# Substitutions in a minibinder against a DUF3426 protein

The target is a bacterial DUF3426 domain-containing protein.

Target sequence: MKVLYSLVCEDANVRPDGRMDVHGVFHELPAPGFPARQDHLVLVAVLEWEDGESGTQRFSIDLLDPSDSPCGTLHVETEVLPRVTRMAPPRTMLVFPIADAFFPSAGSYRFVLQFGGAGEQLAGLRLIHDPK

Starting binder: DRREVTLKYLPEGSDATLRVYDEDGNLLDEKFYKAEDGQVDYSIEVDSYRVTFEVYDENGKKVQSVTQEQHEPN

In silico complex, binder last:
Amino acid sequence: MKVLYSLVCEDANVRPDGRMDVHGVFHELPAPGFPARQDHLVLVAVLEWEDGESGTQRFSIDLLDPSDSPCGTLHVETEVLPRVTRMAPPRTMLVFPIADAFFPSAGSYRFVLQFGGAGEQLAGLRLIHDPK
Amino acid sequence: DRREVTLKYLPEGSDATLRVYDEDGNLLDEKFYKAEDGQVDYSIEVDSYRVTFEVYDENGKKVQSVTQEQHEPN
């Protein structure tokens, strides 16, 4: 399995034809103080599966704070269809809306995908203290 | 403390059933989606630290499960 791309945005939706609409990609969030809450954000990740990785697949995604401590975890179990001969590898399009996101401190946050005992970094964002 | 948890899922050409469970396995909600609805887009307000979403296809096969777990710092 490999991550084709990942991003954090304000909203994302997958069209019936399999294309994705992504709105408001961002890398930084200002907050007047900490701990901070964000009403809504969306994590997007697109995974591409290797031959032999069809069937039921399990992985987790951790949000790590600036001290690399988990703030939250998603555990995912999903079905991966077998690759059709000479077609593109099978892909899983992940769109995870996160409501009432909690950020205990300023600094760099990152999403890390854990699969097969290995971690792969997804999107991240920086929380910036901006008291105005 | 109550919090909102959400799920988005794209069923591929199938009607879908969403089931939502708390950490004790209690069914919190069940929703049905038609194939023409495009994607499952669901929210619920809960006070559980762990919520599990299960998505079933029209044949009753579980095609995705997502468990959201909140970690509290000490």

All structures and outcomes here come from computation, and none has been measured in an experiment.

Round 1. Problem: What do V to Q at position 66 and E to N at position 69 do to the binder? Solution: They give a large predicted loss against the starting design, which remains the reference. Binder V66 rests against target V76 and F96, while binder E69 hydrogen-bonds to target T73 and H75. The variant cannot be placed reliably, so its contacts are unknown, but a polar glutamine plausibly suits the hydrophobic patch poorly.

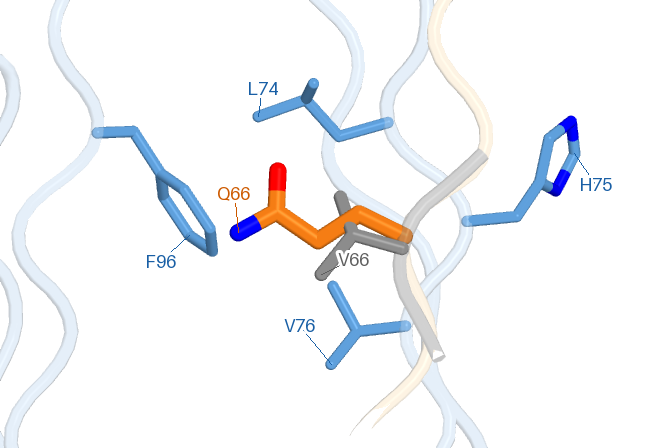
V to Q at position 66, overlaid on the earlier pose, with the old side chain gray, the new one orange and target L74, H75, V76 and F96 blue. The close-ups each come from a single predicted structure, whose polar contacts are dashed; the discussion ignores those that don't recur across predictions.

Round 2. Problem: How do S to Y at position 65 and Q to M at position 70 fare? Solution: The variant ranks lower. Tyrosine keeps the backbone hydrogen bond to target E77 and adds packing there, while methionine finds no lasting partner. Binder Q64 also loses its contacts with target T78, which may outweigh the added packing.

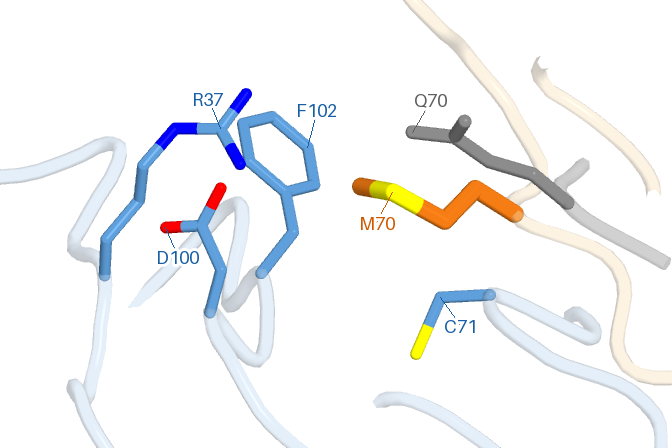
Q to M at position 70, with target R37, C71, D100 and F102.

Round 3. Problem: What about E to M at position 4, E to V at position 12 and H to T at position 71? Solution: The set is predicted to be neutral. Methionine removes a negative charge near target D100, and position 12 hardly reaches the target. Threonine gives up histidine's hydrogen bonds to target C71 and T73 for one to P70, so gains and losses may cancel.

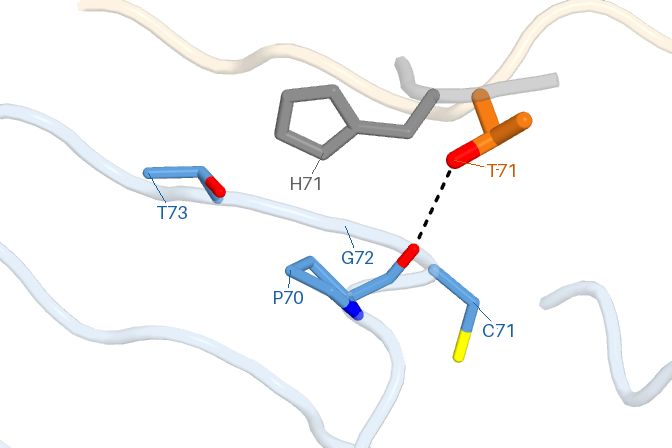
H to T at position 71, with target P70, C71, G72 and T73.

Round 4. Problem: What follows from K to I at position 8 and Q to L at position 68? Solution: The rank is about the same. Isoleucine loses lysine's salt bridge to target D11 and hydrogen bonds to A12 and N13, while position 68 still lies against target L74. The contacts do not explain why this costs so little.

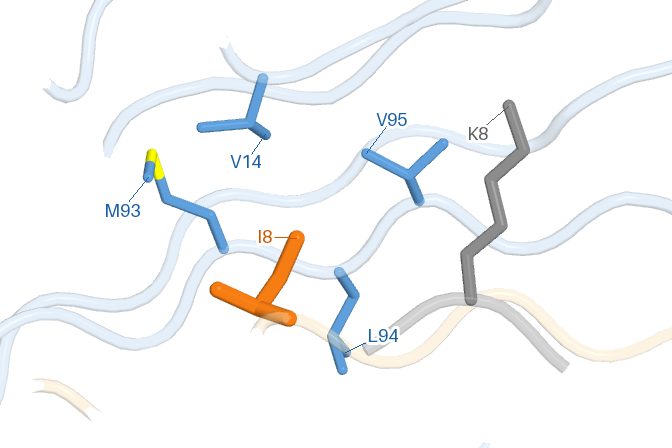
K to I at position 8, with the old binder overlaid on the new pose beside target V14, M93, L94 and V95.

Round 5. Problem: What happens with E to L at position 12 and Q to D at position 39? Solution: There is no clear predicted gain or loss. Position 39 swaps a hydrogen bond to target N13 for one to the V14 backbone, apparently an even trade. The leucine makes no stable contact.

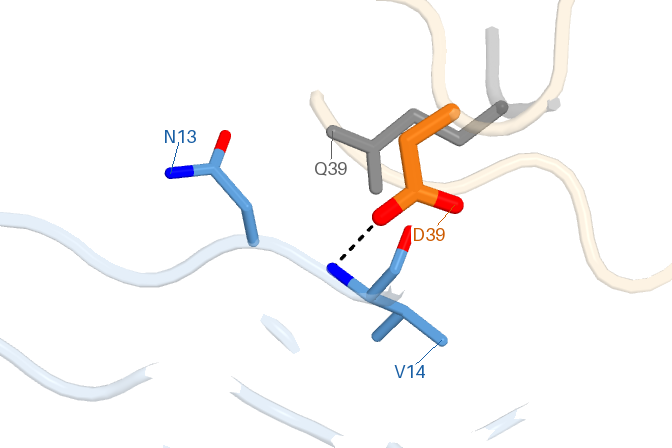
Q to D at position 39, with target N13 and V14.

Round 6. Problem: How do K to R at position 61, V to K at position 63 and H to S at position 71 fare? Solution: The variant ranks level with the reference. Position 61 stops touching target E79, but position 63 keeps its backbone bond to that residue. Serine replaces histidine's hydrogen bonds with one to target G72. These side chains appear to allow some variety.

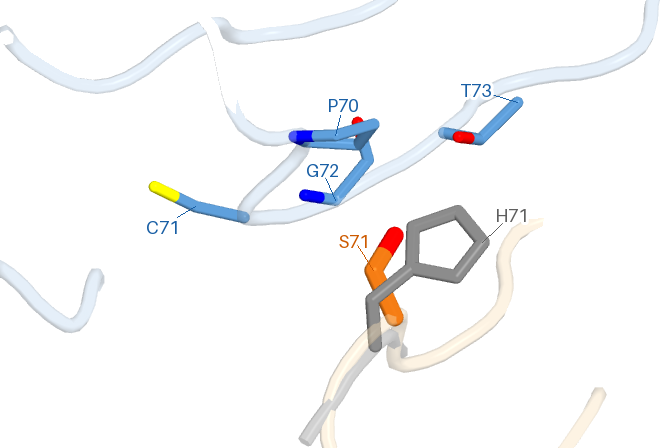
H to S at position 71, with target P70, C71, G72 and T73.

Round 7. Problem: What do K to R at position 62 and S to P at position 65 do? Solution: The pair is predicted to be strongly deleterious. In the reference, target E77 forms a salt bridge with binder K62 and a backbone bond with binder S65. The variant has no dependable pose. Proline lacks the amide hydrogen used in strand pairing, making it the likelier cause.

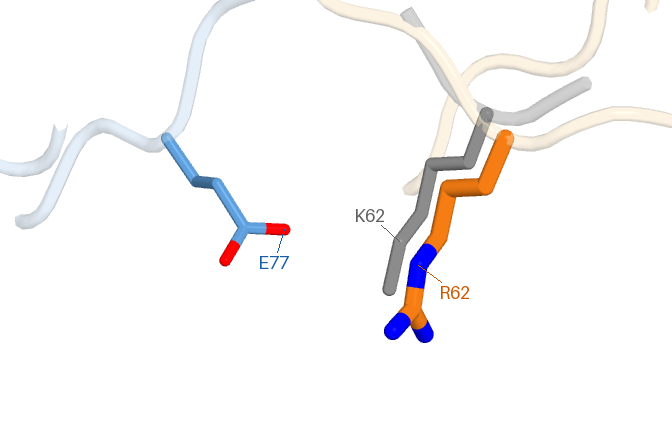
K to R at position 62, overlaid on the earlier pose beside target E77.

Round 8. Problem: What about V to D at position 63 and S to H at position 65? Solution: This is a much poorer predicted binder. The original residues pair with the backbone of target E79 and E77, and the variant's placement is uncertain. Aspartate favors strands poorly and would bring negative charge near two glutamates, though histidine could also contribute.

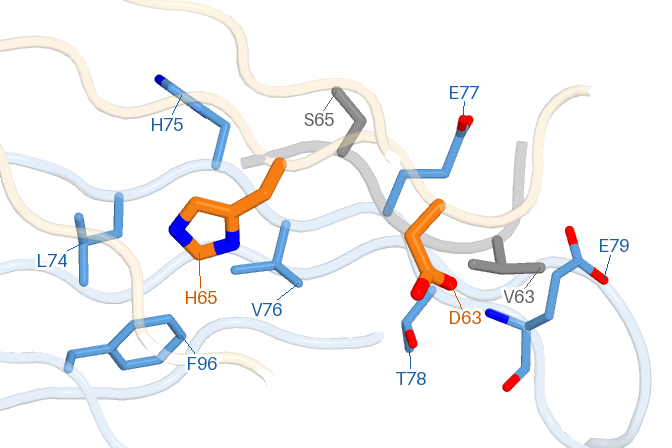
V to D at position 63 and S to H at position 65, overlaid on the earlier pose beside target L74 through E79 and F96.

Round 9. Problem: What follows from T to A at position 6 and V to I at position 63? Solution: A predicted gain makes this the new reference. Alanine loses a hydrogen bond to target P97 but still packs there, and isoleucine, which suits strands, keeps the backbone bond to target E79. Elsewhere, binder E4 gains a hydrogen bond to target D100 and binder E72 a salt bridge to target R37, while binder Q64 loosens from target T78. The benefit may come from this resettling, and neither substitution is isolated.

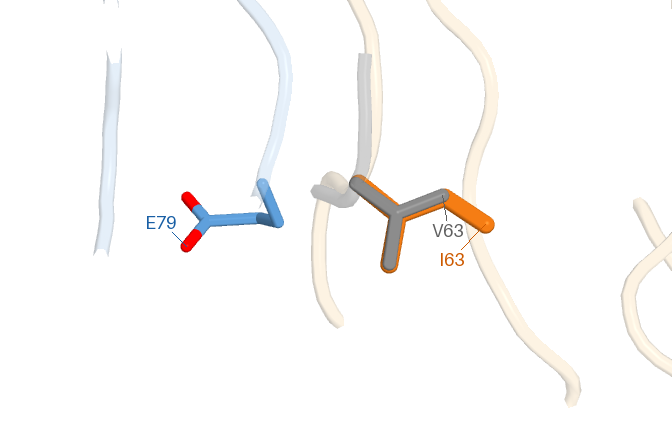
V to I at position 63, with target E79.

Round 10. Problem: What happens with E to S at position 36 and Q to F at position 64? Solution: The variant ranks far lower. Position 36 has no stable contact either way. Glutamine only grazes target E77 and T78, whereas phenylalanine meets L74, V76 and L94, with the binder in a different pose. That shift may cost more than the hydrophobic contacts return.

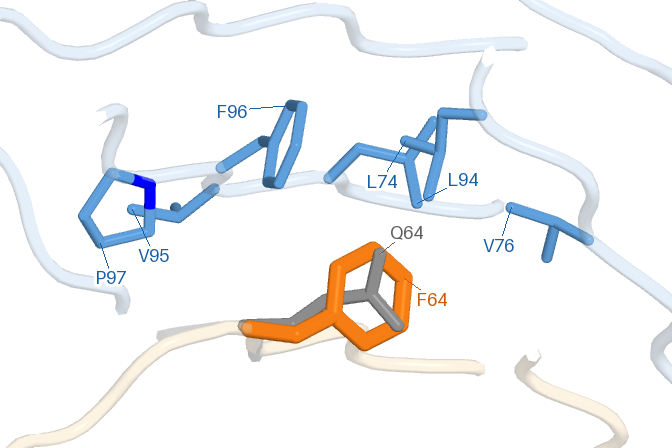
Q to F at position 64, with the old binder overlaid on the new pose beside target L74, V76 and L94 through P97.

Round 11. Problem: How do Q to Y at position 70 and E to W at position 72 fare? Solution: Together they are predicted to be neutral. Both rings reach target I98, and tryptophan also contacts D100, A101 and F102. The salt bridge to target R37 is lost, perhaps offsetting the new packing.

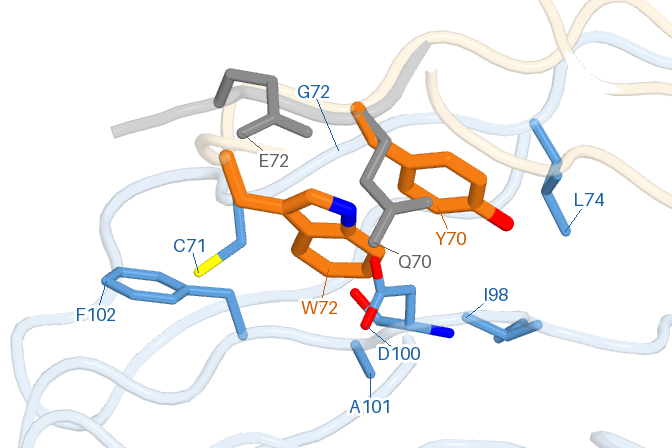
Q to Y at position 70 and E to W at position 72, with target residues including I98, D100, A101 and F102.

Round 12. Problem: What do Q to F at position 64 and E to D at position 72 do? Solution: The result is a predicted loss. Phenylalanine again meets target L74, V76 and L94 in an altered pose, and the shorter aspartate makes no salt bridge to target R37. The recurring shift suggests that this reference accommodates the ring poorly.

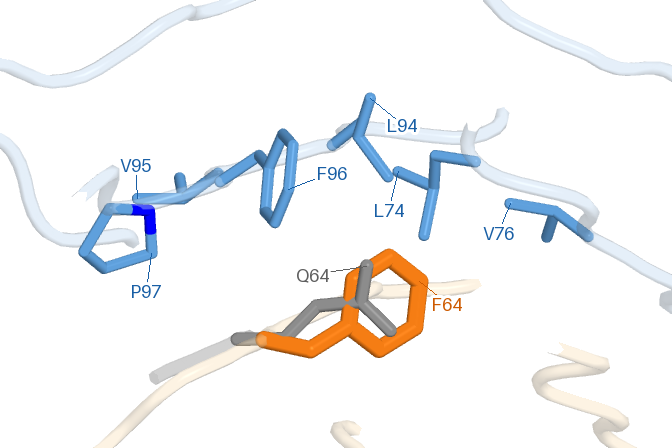
Q to F at position 64, with target L74, V76 and L94 through P97 and the old binder superimposed on the new pose.

Round 13. Problem: What about L to P at position 10, P to L at position 11 and E to S at position 36? Solution: The variant is a better predicted binder and becomes the reference. Binder P10 keeps leucine's contact with target V14 and adds M93, while the other two positions make little or no contact. Binder Q64 regains target T78 and also touches V76. Moving the proline may help seat the binder, but the credit belongs to the set.

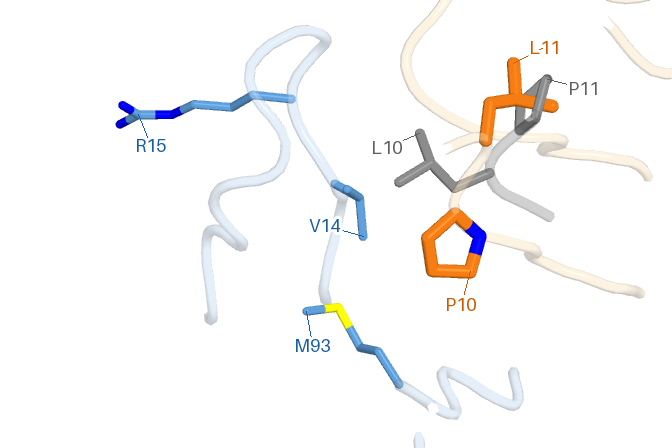
L to P at position 10 and P to L at position 11, with target V14, R15 and M93.

Round 14. Problem: What follows from E to F at position 69 and P to T at position 73? Solution: The predicted loss is large. Phenylalanine keeps the backbone bond to target T73 but replaces the hydrogen bond to target H75 with packing. Binder T67 stops packing against that histidine, and position 73 loses a faint contact with target F102. A polar partner for target H75 may therefore matter.

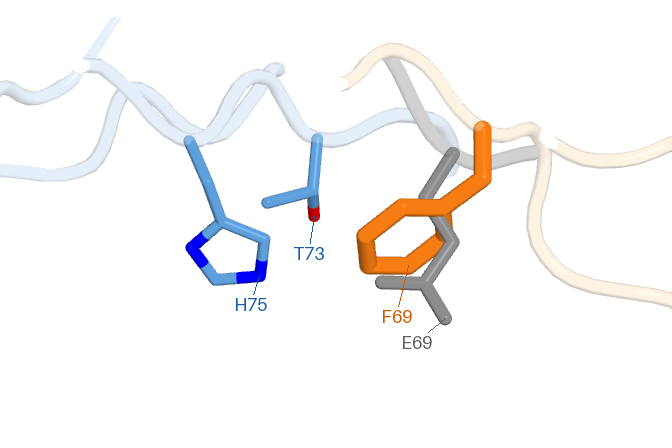
E to F at position 69, with target T73 and H75.

Round 15. Problem: What happens with P to V at position 10 and V to S at position 66? Solution: They are predicted to be deleterious. Position 10 keeps target V14 but loses M93, and the small serine no longer packs against target V76 and F96. As in round 1, position 66 seems to prefer a hydrophobic residue, although neither round changes it alone.

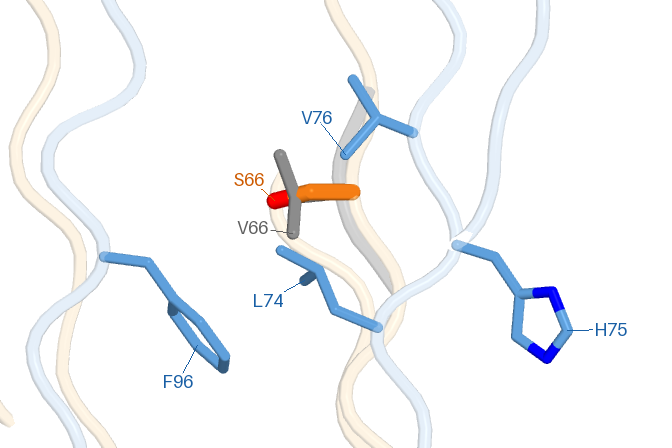
V to S at position 66, with target L74, H75, V76 and F96.

Round 16. Problem: How do H to Y at position 71 and E to D at position 72 fare? Solution: The rank hardly moves. Tyrosine stays against target C71 and G72 without histidine's hydrogen bonds, again suggesting that those are dispensable. Position 72 has no lasting contact in either the current reference or the variant.

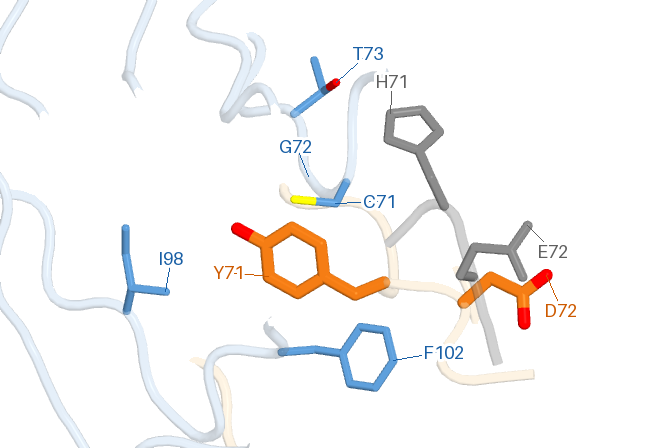
H to Y at position 71 and E to D at position 72, with the old binder overlaid on the new pose beside target C71, G72, T73, I98 and F102.

Round 17. Problem: What do Q to F at position 64 and Q to V at position 68 do? Solution: The variant ranks higher and becomes the reference. Phenylalanine gives up a hydrogen bond to target T78 but packs against V76, T78, L94 and F96. Binder V68 keeps the contact with target L74, now joined by binder V66. The ring's better showing than in rounds 10 and 12 could reflect the new valine, the round 13 substitutions or both.

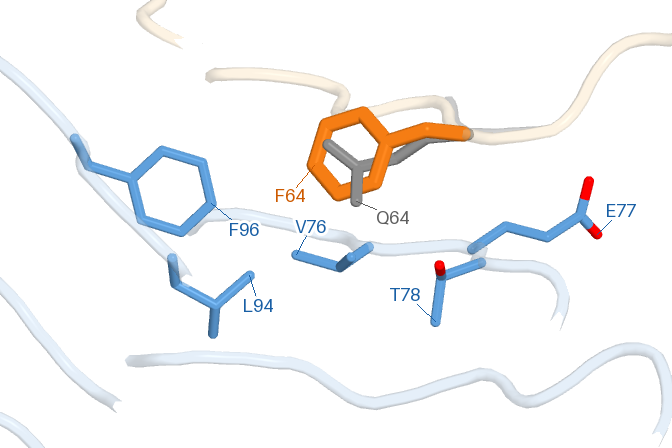
Q to F at position 64, with target V76, E77, T78, L94 and F96.

Round 18. Problem: What about G to W at position 38, S to Y at position 65 and Q to N at position 70? Solution: They make a far poorer predicted binder. Tryptophan reaches target P16, tyrosine leans on target E77, and asparagine has no stable partner. Despite some gains elsewhere, binder K62 loses its salt bridge to target E77 and binder F64 loses target L94. As in round 2, a bulky residue at position 65 may disturb its neighbors.

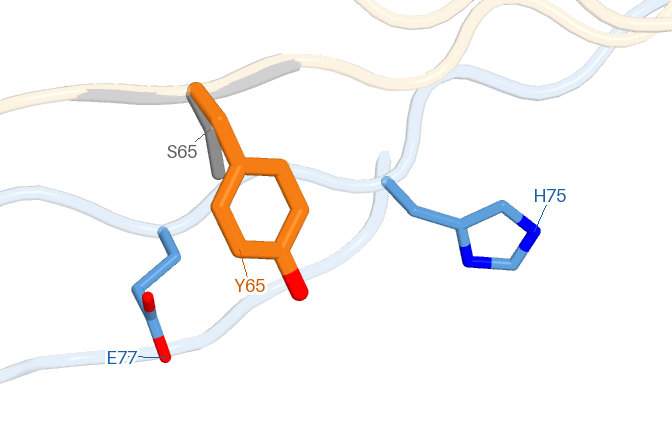
S to Y at position 65, with target H75 and E77.

The best design is the round 17 variant, which carries the substitutions from rounds 9, 13 and 17 and is a far better predicted binder than the start.

Final binder: DRREVALKYPLEGSDATLRVYDEDGNLLDEKFYKASDGQVDYSIEVDSYRVTFEVYDENGKKIFSVTVEQHEPN

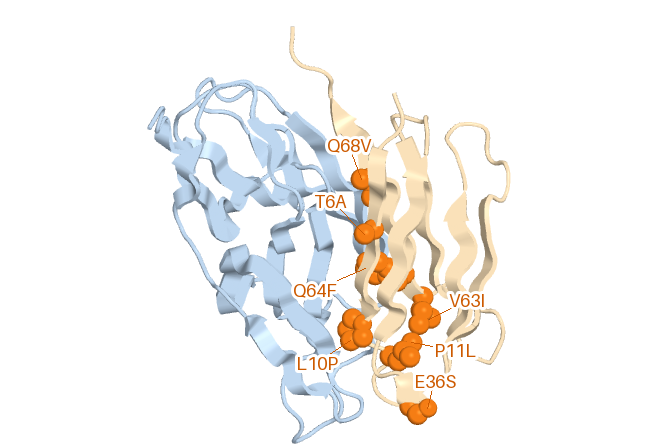
The final complex, with the target pale blue, the binder pale orange and side chains that differ from the start as orange spheres.

The predictions favor a binder strand that pairs through positions 63, 65, 67, 69 and 71 with the backbone of target E79, E77, H75, T73 and C71. Between those positions, hydrophobic binder F64, V66 and V68 cover target L74, V76, L94 and F96, although the phenylalanine appears to depend on context. Polar partners complete this edge, with binder K62 meeting target E77 and binder E69 meeting target H75. On another strand, compact A6 and P10 rest on target P97, V14 and M93. Binder positions 8, 39 and 71 make hydrogen bonds but tolerate the replacements tried.

Since substitutions always come in groups here, the cautions are inferences. The predictions disfavor proline or bulky rings at binder position 65, polar residues at 66, aspartate at 63 and phenylalanine at 69. They favor added hydrophobic packing where the pose and strand pairing stay intact.